The target is an ABM domain-containing protein from Actinomycetota: MMATQVVRHFSSAVDPSDVDRVRRLFLEDVRPAFAGLPGCLGIELLINVTSNAGGLVDGMAMSRWESREAMDDALASRGVQEALVRITQFLRQEPVTRTFEVTA

The starting nanobody, numbered sequentially along its chain: QVQLVEYGGGSVQAGGYLRLSCVASGSTSSIYTMGWYRQAPGKERELVASISKLGRTNYADSVKGRFTISRDNAKNTVYLQMNSLKPEDTAVYYCAATLILTDRPNYWGQGTQVTVSS

Computed backbone of the complex, before any changes:
Amino acid sequence: MMATQVVRHFSSAVDPSDVDRVRRLFLEDVRPAFAGLPGCLGIELLINVTSNAGGLVDGMAMSRWESREAMDDALASRGVQEALVRITQFLRQEPVTRTFEVTA
Amino acid sequence: QVQLVEYGGGSVQAGGYLRLSCVASGSTSSIYTMGWYRQAPGKERELVASISKLGRTNYADSVKGRFTISRDNAKNTVYLQMNSLKPEDTAVYYCAATLILTDRPNYWGQGTQVTVSS
Repeated sequence: MMATQVVRHFSSAVDPSDVDRVRRLFLEDVRPAFAGLPGCLGIELLINVTSNAGGLVDGMAMSRWESREAMDDALASRGVQEALVRITQFLRQEPVTRTFEVTA
Repeated sequence: QVQLVEYGGGSVQAGGYLRLSCVASGSTSSIYTMGWYRQAPGKERELVASISKLGRTNYADSVKGRFTISRDNAKNTVYLQMNSLKPEDTAVYYCAATLILTDRPNYWGQGTQVTVSS
């Protein structure tokens, strides 16, 4: 283990009618943009299967990184930002982000 | 690349008002949050106000009720209306832009001086 790995959570919500479109944009644009970056160990799109609040679908993009520095550089990169711009139009809640160190 | 240019700084008497504007140019589609920070001599730069692409605003406690941030997405411009100015508001005011998913501003303007005299 060279550096401490981190996990980044990006949580928001979308209209139910947009879920399939957001999933497709994730698979076609977001995942490929992340997969090519140094230190990216993967990214997944998660959907809350227990949420009923507000008529929206809660979701989260979860990514894993070899280090905090790799994550920070990647999230500011042109390729990632261009991919994410296409998703932002669907967000109906201000996104919440959290970053965790992997300790176990 | 994004460039930010501030306008509207200057000197006013306490109780007066100023309106700052900041125009963003370049790759502006990636900007999620725009805002204003300020730095007085000998102090750390602090957030004054911010506004997200979705219109959510945040204000420092010291300016709530006196300052209003607004945004014209078509012009890539953010405005800060500063009313009831106090000598404590004297600082260099910086426009800042934050990209989606990043934790802190990625781009800064050159700063504009605001001086409030008693």

All structures and changes in binding described here come from computation, not experiment.

## Round 1: Tyr32Ala, Leu54Ala and Asp103Pro

This triple mutant ranks far lower than the starting design. In the original nanobody, Tyr32 (CDR1) hydrogen-bonds to the target's Glu94 and touches Pro95, Leu54 (CDR2) rests against Glu94, and Asp103 (CDR3) forms salt bridges with the target's Arg8 and Arg68. The mutant cannot be placed reliably, and no single mutation can be blamed.

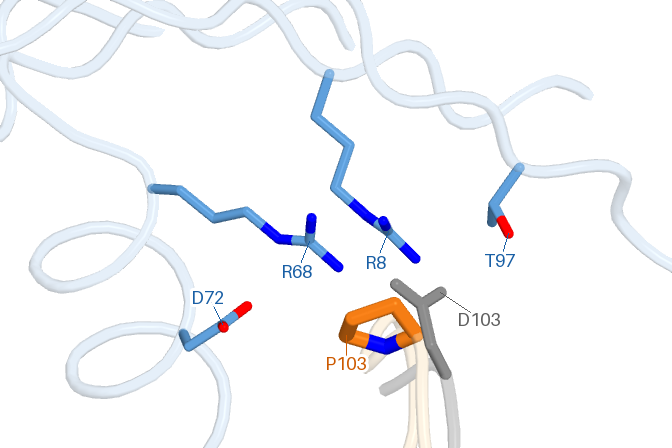
Asp103Pro near the target's Arg8, Arg68 and Asp72, with the old side chain gray, the new one orange and target residues blue. Here and below, any dashes link polar atoms that lie close in one sampled model; only those that persist from model to model count as bonds in the text.

## Round 2: Leu54Gln

On its own, Leu54Gln is expected to reduce affinity. Leucine offers a nonpolar surface to the target's Glu94, which polar glutamine may not reproduce. The mutant's pose is too uncertain to confirm this.

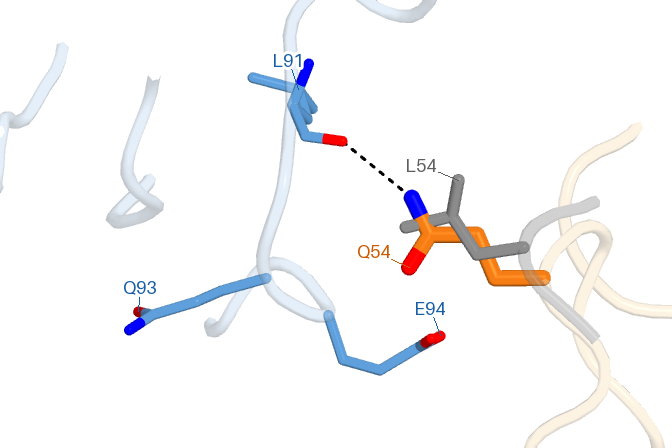
Leu54Gln beside the target's Leu91, Gln93 and Glu94.

## Round 3: Ser29Asn, Leu54Glu and Asp103Leu

Together these rank far lower, and no dependable pose emerges. Ser29, in CDR1, only grazed the target's Val85. Glu54 would put a negative charge beside the target's Glu94, and Leu103 cannot pair with its arginines, so either could contribute. The starting design remains the current lead.

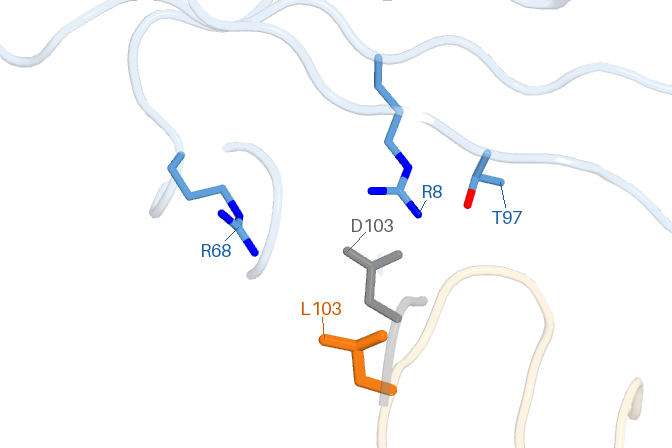
Asp103Leu near the target's Arg8, Arg68 and Thr97.

## Round 4: Leu101Met

This CDR3 mutation is expected to enhance affinity and gives a new lead. Like leucine, methionine makes a backbone hydrogen bond to the target's Arg8 and nestles against Phe10, Leu75 and Leu84. Its flexible, unbranched chain may fit this hydrophobic patch better. Elsewhere, the binder's Tyr32 gains packing with the target's Thr88 and Glu94, while Leu54 loses touch with Glu94.

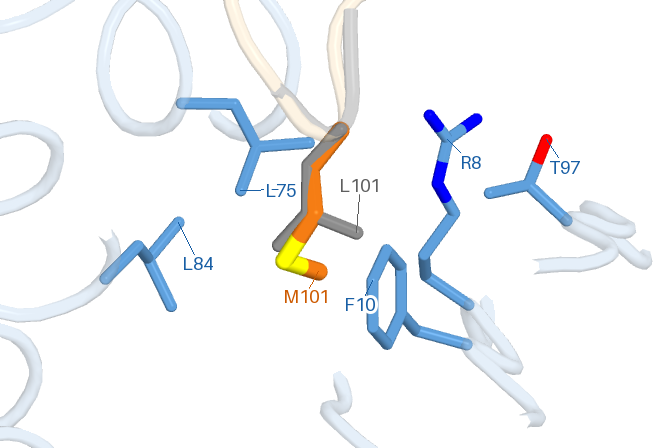
Leu101Met among the target's Arg8, Phe10, Leu75 and Leu84.

## Round 5: Ser29Lys and Ser52Tyr

The pair ranks higher and is carried forward. Lys29 just brushes the target's Val85, as serine did. In CDR2, Tyr52 trades serine's hydrogen bond to the target's Glu94 for packing against it. Nearby Leu54 now lies along the target's Arg92 and Gln93 and makes a backbone hydrogen bond to Glu94. The ring may help seat CDR2, although the mutations are not separated here.

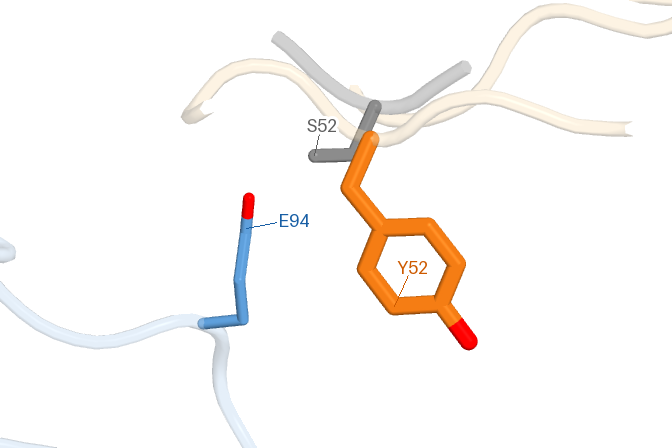
Ser52Tyr beside the target's Glu94.

## Round 6: Gly55Phe and Ile100Met

This combination ranks far below the current lead. Gly55, in CDR2, made a backbone hydrogen bond to the target's Glu94. Ile100, in CDR3, made one to the target's Gln81 and packed against Phe10 and Leu84. With both sites altered and no trustworthy pose, the cause stays open.

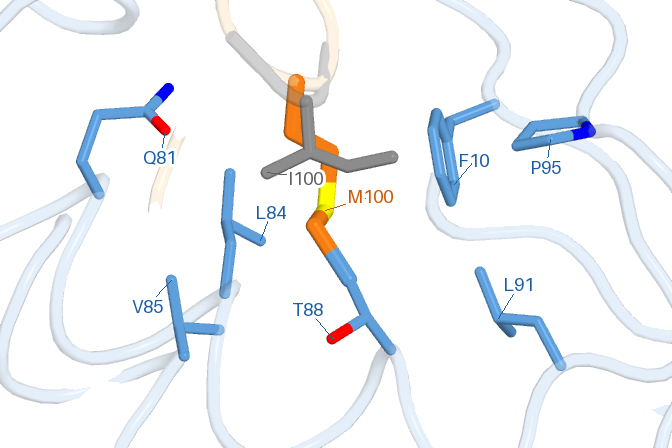
Ile100Met near the target's Phe10, Gln81, Leu84 and Thr88.

## Round 7: Leu99Pro

The design ranks lower with Leu99Pro. Leucine in this CDR3 position leans on the target's Gln81, which proline hardly reaches. The binder's Met101 also loses the target's Leu75, and Thr102 loses Ala76, suggesting that proline's rigid backbone disturbs the loop.

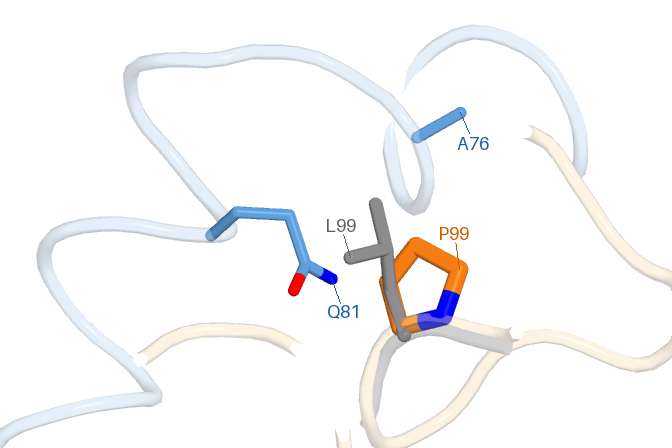
Leu99Pro near the target's Ala76 and Gln81.

## Round 8: Gly55Tyr

A reduction in affinity is expected from Gly55Tyr. Position 55 keeps its backbone hydrogen bond to the target's Glu94, but neighboring Arg56 loses its own. Glycine may permit a loop shape that bulky residues resist, which would also fit round 6.

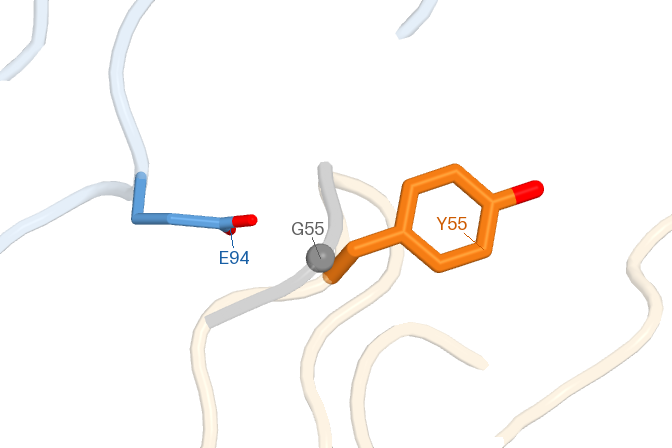
Gly55Tyr beside the target's Glu94.

## Round 9: Arg56Asp and Ile100Tyr

These mutations rank far lower, leaving the pose unresolved. Arg56 lay against the target's Glu94 and bonded to it through the backbone, whereas aspartate could repel it. Tyr100 brings a large ring to isoleucine's site beside the target's Phe10 and Leu84. This round cannot separate the effects.

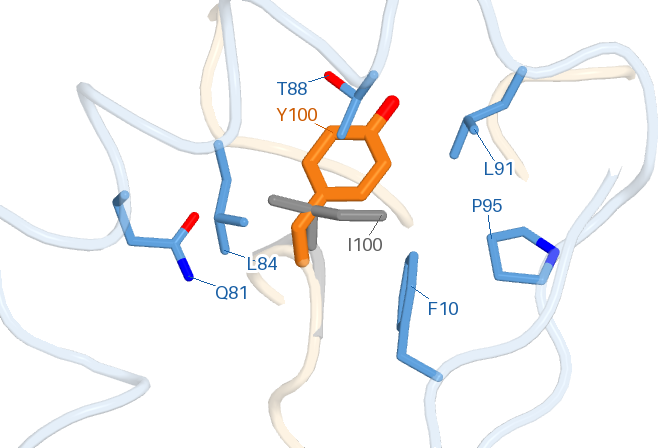
Ile100Tyr near the target's Phe10, Gln81 and Leu84.

## Round 10: Met101Leu

Restoring leucine ranks lower, so methionine stays. Both residues bond to the target's Arg8 through the backbone and touch Phe10, Leu75 and Leu84. The contacts therefore do not explain the preference, but it agrees with round 4.

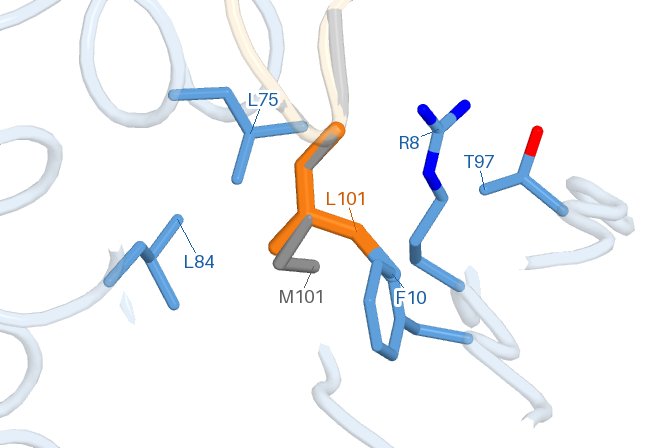
Met101Leu among the target's Arg8, Phe10, Leu75 and Leu84.

## Round 11: Ile100Tyr

Alone, Ile100Tyr is expected to reduce affinity sharply. The backbone hydrogen bond to the target's Gln81 survives, but the side chain leaves Phe10 and Leu84 for Thr88. The site appears to suit isoleucine's compact, branched shape, and this mutation could be enough to account for round 9.

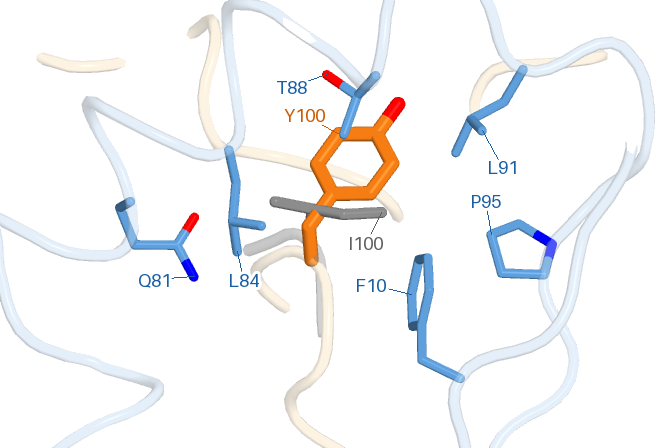
Ile100Tyr near the target's Phe10, Gln81, Leu84 and Thr88.

## Round 12: Lys29Glu

This charge reversal ranks about level with the current lead, which keeps lysine. Glutamate packs against the target's Val85, where lysine made only glancing contact. Charge seems to matter little here, consistent with an uncharged neighbor.

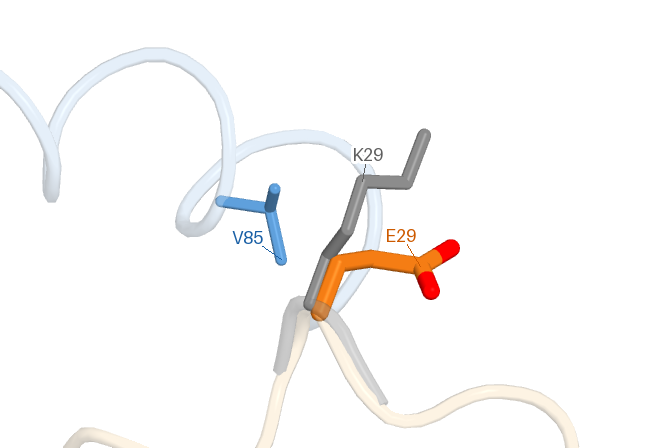
Lys29Glu beside the target's Val85.

## Round 13: Pro105Val

Pro105Val ranks higher and joins the lead. Neither residue at this CDR3 position makes lasting contact with the target, so the effect is probably indirect, perhaps through a less constrained loop. The binder's Ile100 gains the target's Val85 and loses Phe10, while Thr102 loses Ala76.

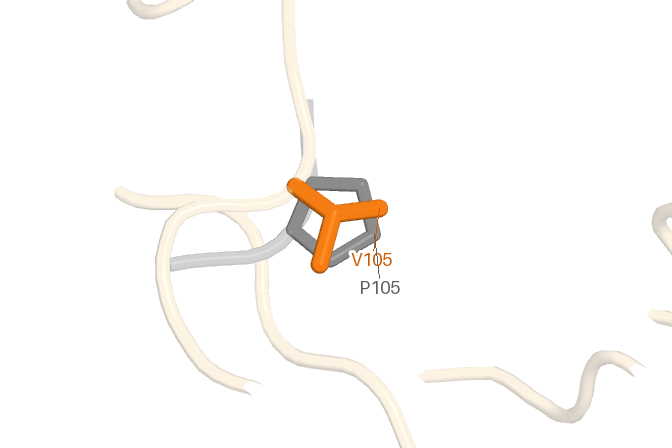
Pro105Val, with no target residue close enough to be drawn.

## Round 14: Tyr52Arg

With arginine at 52, affinity is expected to fall. It still packs against the target's Glu94 and even adds a salt bridge. However, the binder's Leu54 loses the contacts with the target's Arg92, Gln93 and Glu94 that appeared in round 5. Tyrosine's apparent support of the loop seems worth more than the charge pair.

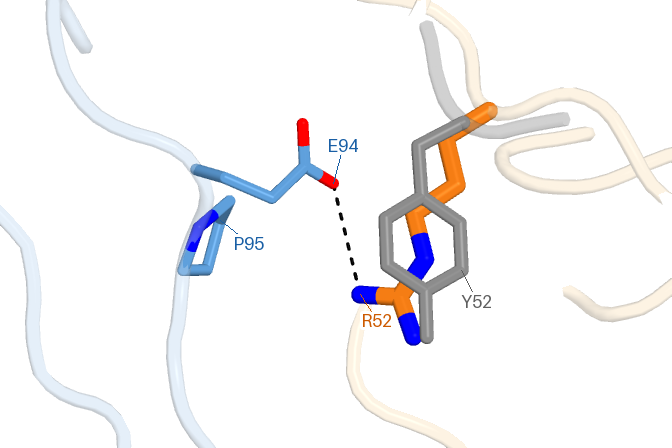
Tyr52Arg near the target's Glu94 and Pro95.

## Round 15: Arg56Ser

Expected affinity is essentially unchanged by Arg56Ser, and the current lead stands. Serine preserves the packing and backbone hydrogen bond with the target's Glu94 and adds another hydrogen bond to it. Arginine's length and charge thus appear dispensable.

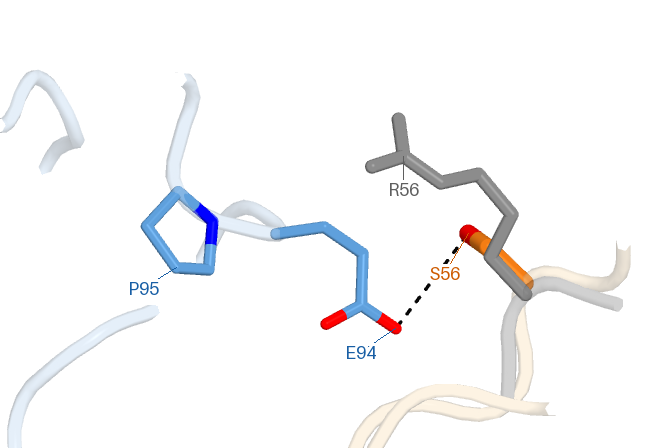
Arg56Ser near the target's Glu94 and Pro95.

## Round 16: Arg56Ser, Thr98Gly and Asp103Glu

The combination ranks higher, and all three mutations are kept. Ser56 retains the backbone bond and packing with the target's Glu94. Position 98, in CDR3, has no persistent target contact before or after. Asp103 paired with the target's Arg8 and Arg68 but sat near the like-charged Asp72, whereas the longer Glu103 rests on the target's Thr97 instead.

Since Arg56Ser alone was neutral, the gain probably involves the CDR3 changes. Added flexibility or relief of repulsion might outweigh the lost salt bridges, but neither is isolated.

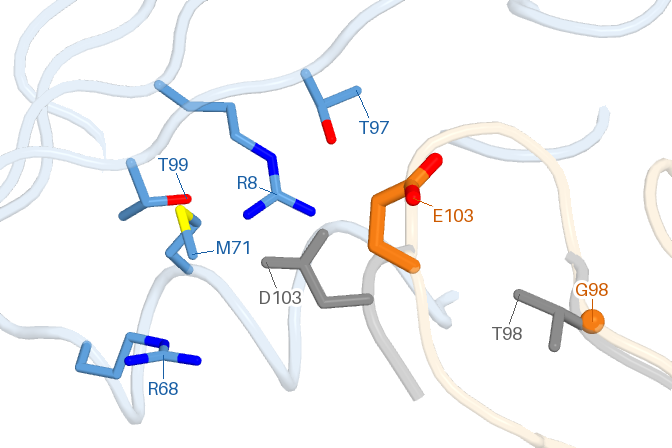
Asp103Glu and Thr98Gly near the target's Arg8, Arg68 and Thr97.

## Round 17: Tyr52Ser, Lys53Leu and Met101Phe

This variant ranks far lower. Ser52 regains its hydrogen bond to the target's Glu94, but Leu54 sheds the same contacts as in round 14. In CDR2, Leu53 also loses lysine's faint touch on Glu94. Phe101 holds on to the target's Arg8, Phe10 and Leu84 but exchanges Leu75 for Thr88 and Leu91.

New contacts from the binder's Leu99 and Glu103 to the target's Ala76 and Arg8, respectively, evidently do not compensate. The loss cannot be assigned to one mutation.

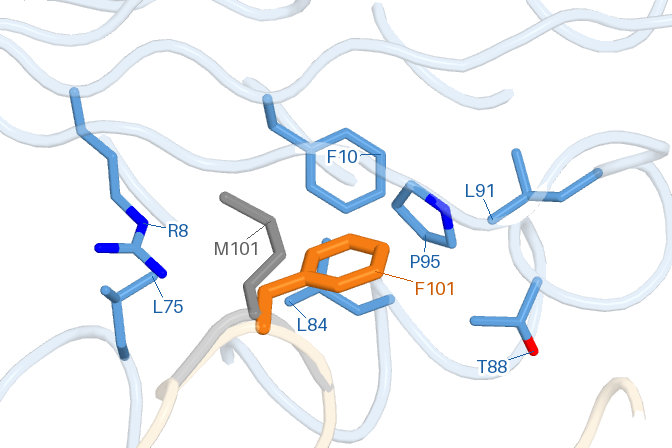
Met101Phe among the target's Phe10, Leu75, Leu84, Thr88 and Leu91.

## What this target wants from a binder

The best design comes from round 16 and carries Ser29Lys, Ser52Tyr, Arg56Ser, Thr98Gly, Leu101Met, Asp103Glu and Pro105Val. It ranks far higher than the starting nanobody, and its interface is predicted with confidence.

Its sequence is: QVQLVEYGGGSVQAGGYLRLSCVASGSTKSIYTMGWYRQAPGKERELVASIYKLGSTNYADSVKGRFTISRDNAKNTVYLQMNSLKPEDTAVYYCAAGLIMTERVNYWGQGTQVTVSS

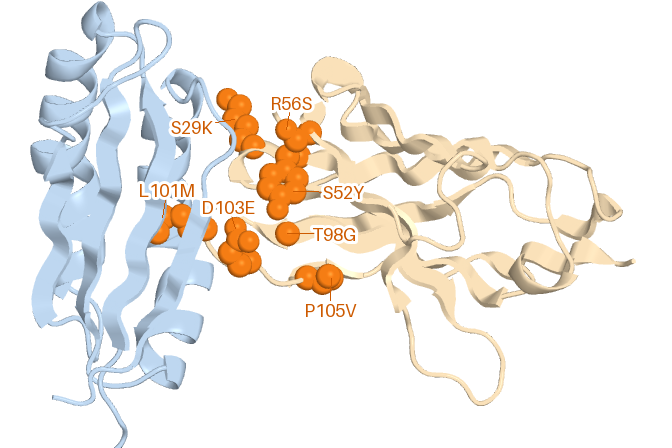
The final complex, with the target pale blue, the binder pale orange and side chains that differ from the start as orange spheres.

The predictions favor aliphatic CDR3 side chains against the target's hydrophobic surface: Met101 on Phe10, Leu75 and Leu84, and Ile100 on Leu84, Val85 and Thr88. Their backbones bond to the target's Arg8 and Gln81, respectively. The binder's Leu99 and Thr102 extend the packing, and its Arg104 forms a salt bridge with the target's Asp72. Valine is preferred to proline at 105, while Gly98 and Glu103 are supported only in combination.

The other anchor is the target's loop around Glu94. Here the predictions favor the binder's aromatic Tyr52, nonpolar Leu54 and small Gly55, with Tyr32 supplying a hydrogen bond and Ser56 a backbone bond. Positions 29 and 56 tolerate some variation.

They argue against tyrosine at 55 or 100, proline at 99, glutamine at 54 and arginine at 52. On this target, an added salt bridge is not expected to help if it costs the fit of the surrounding loop.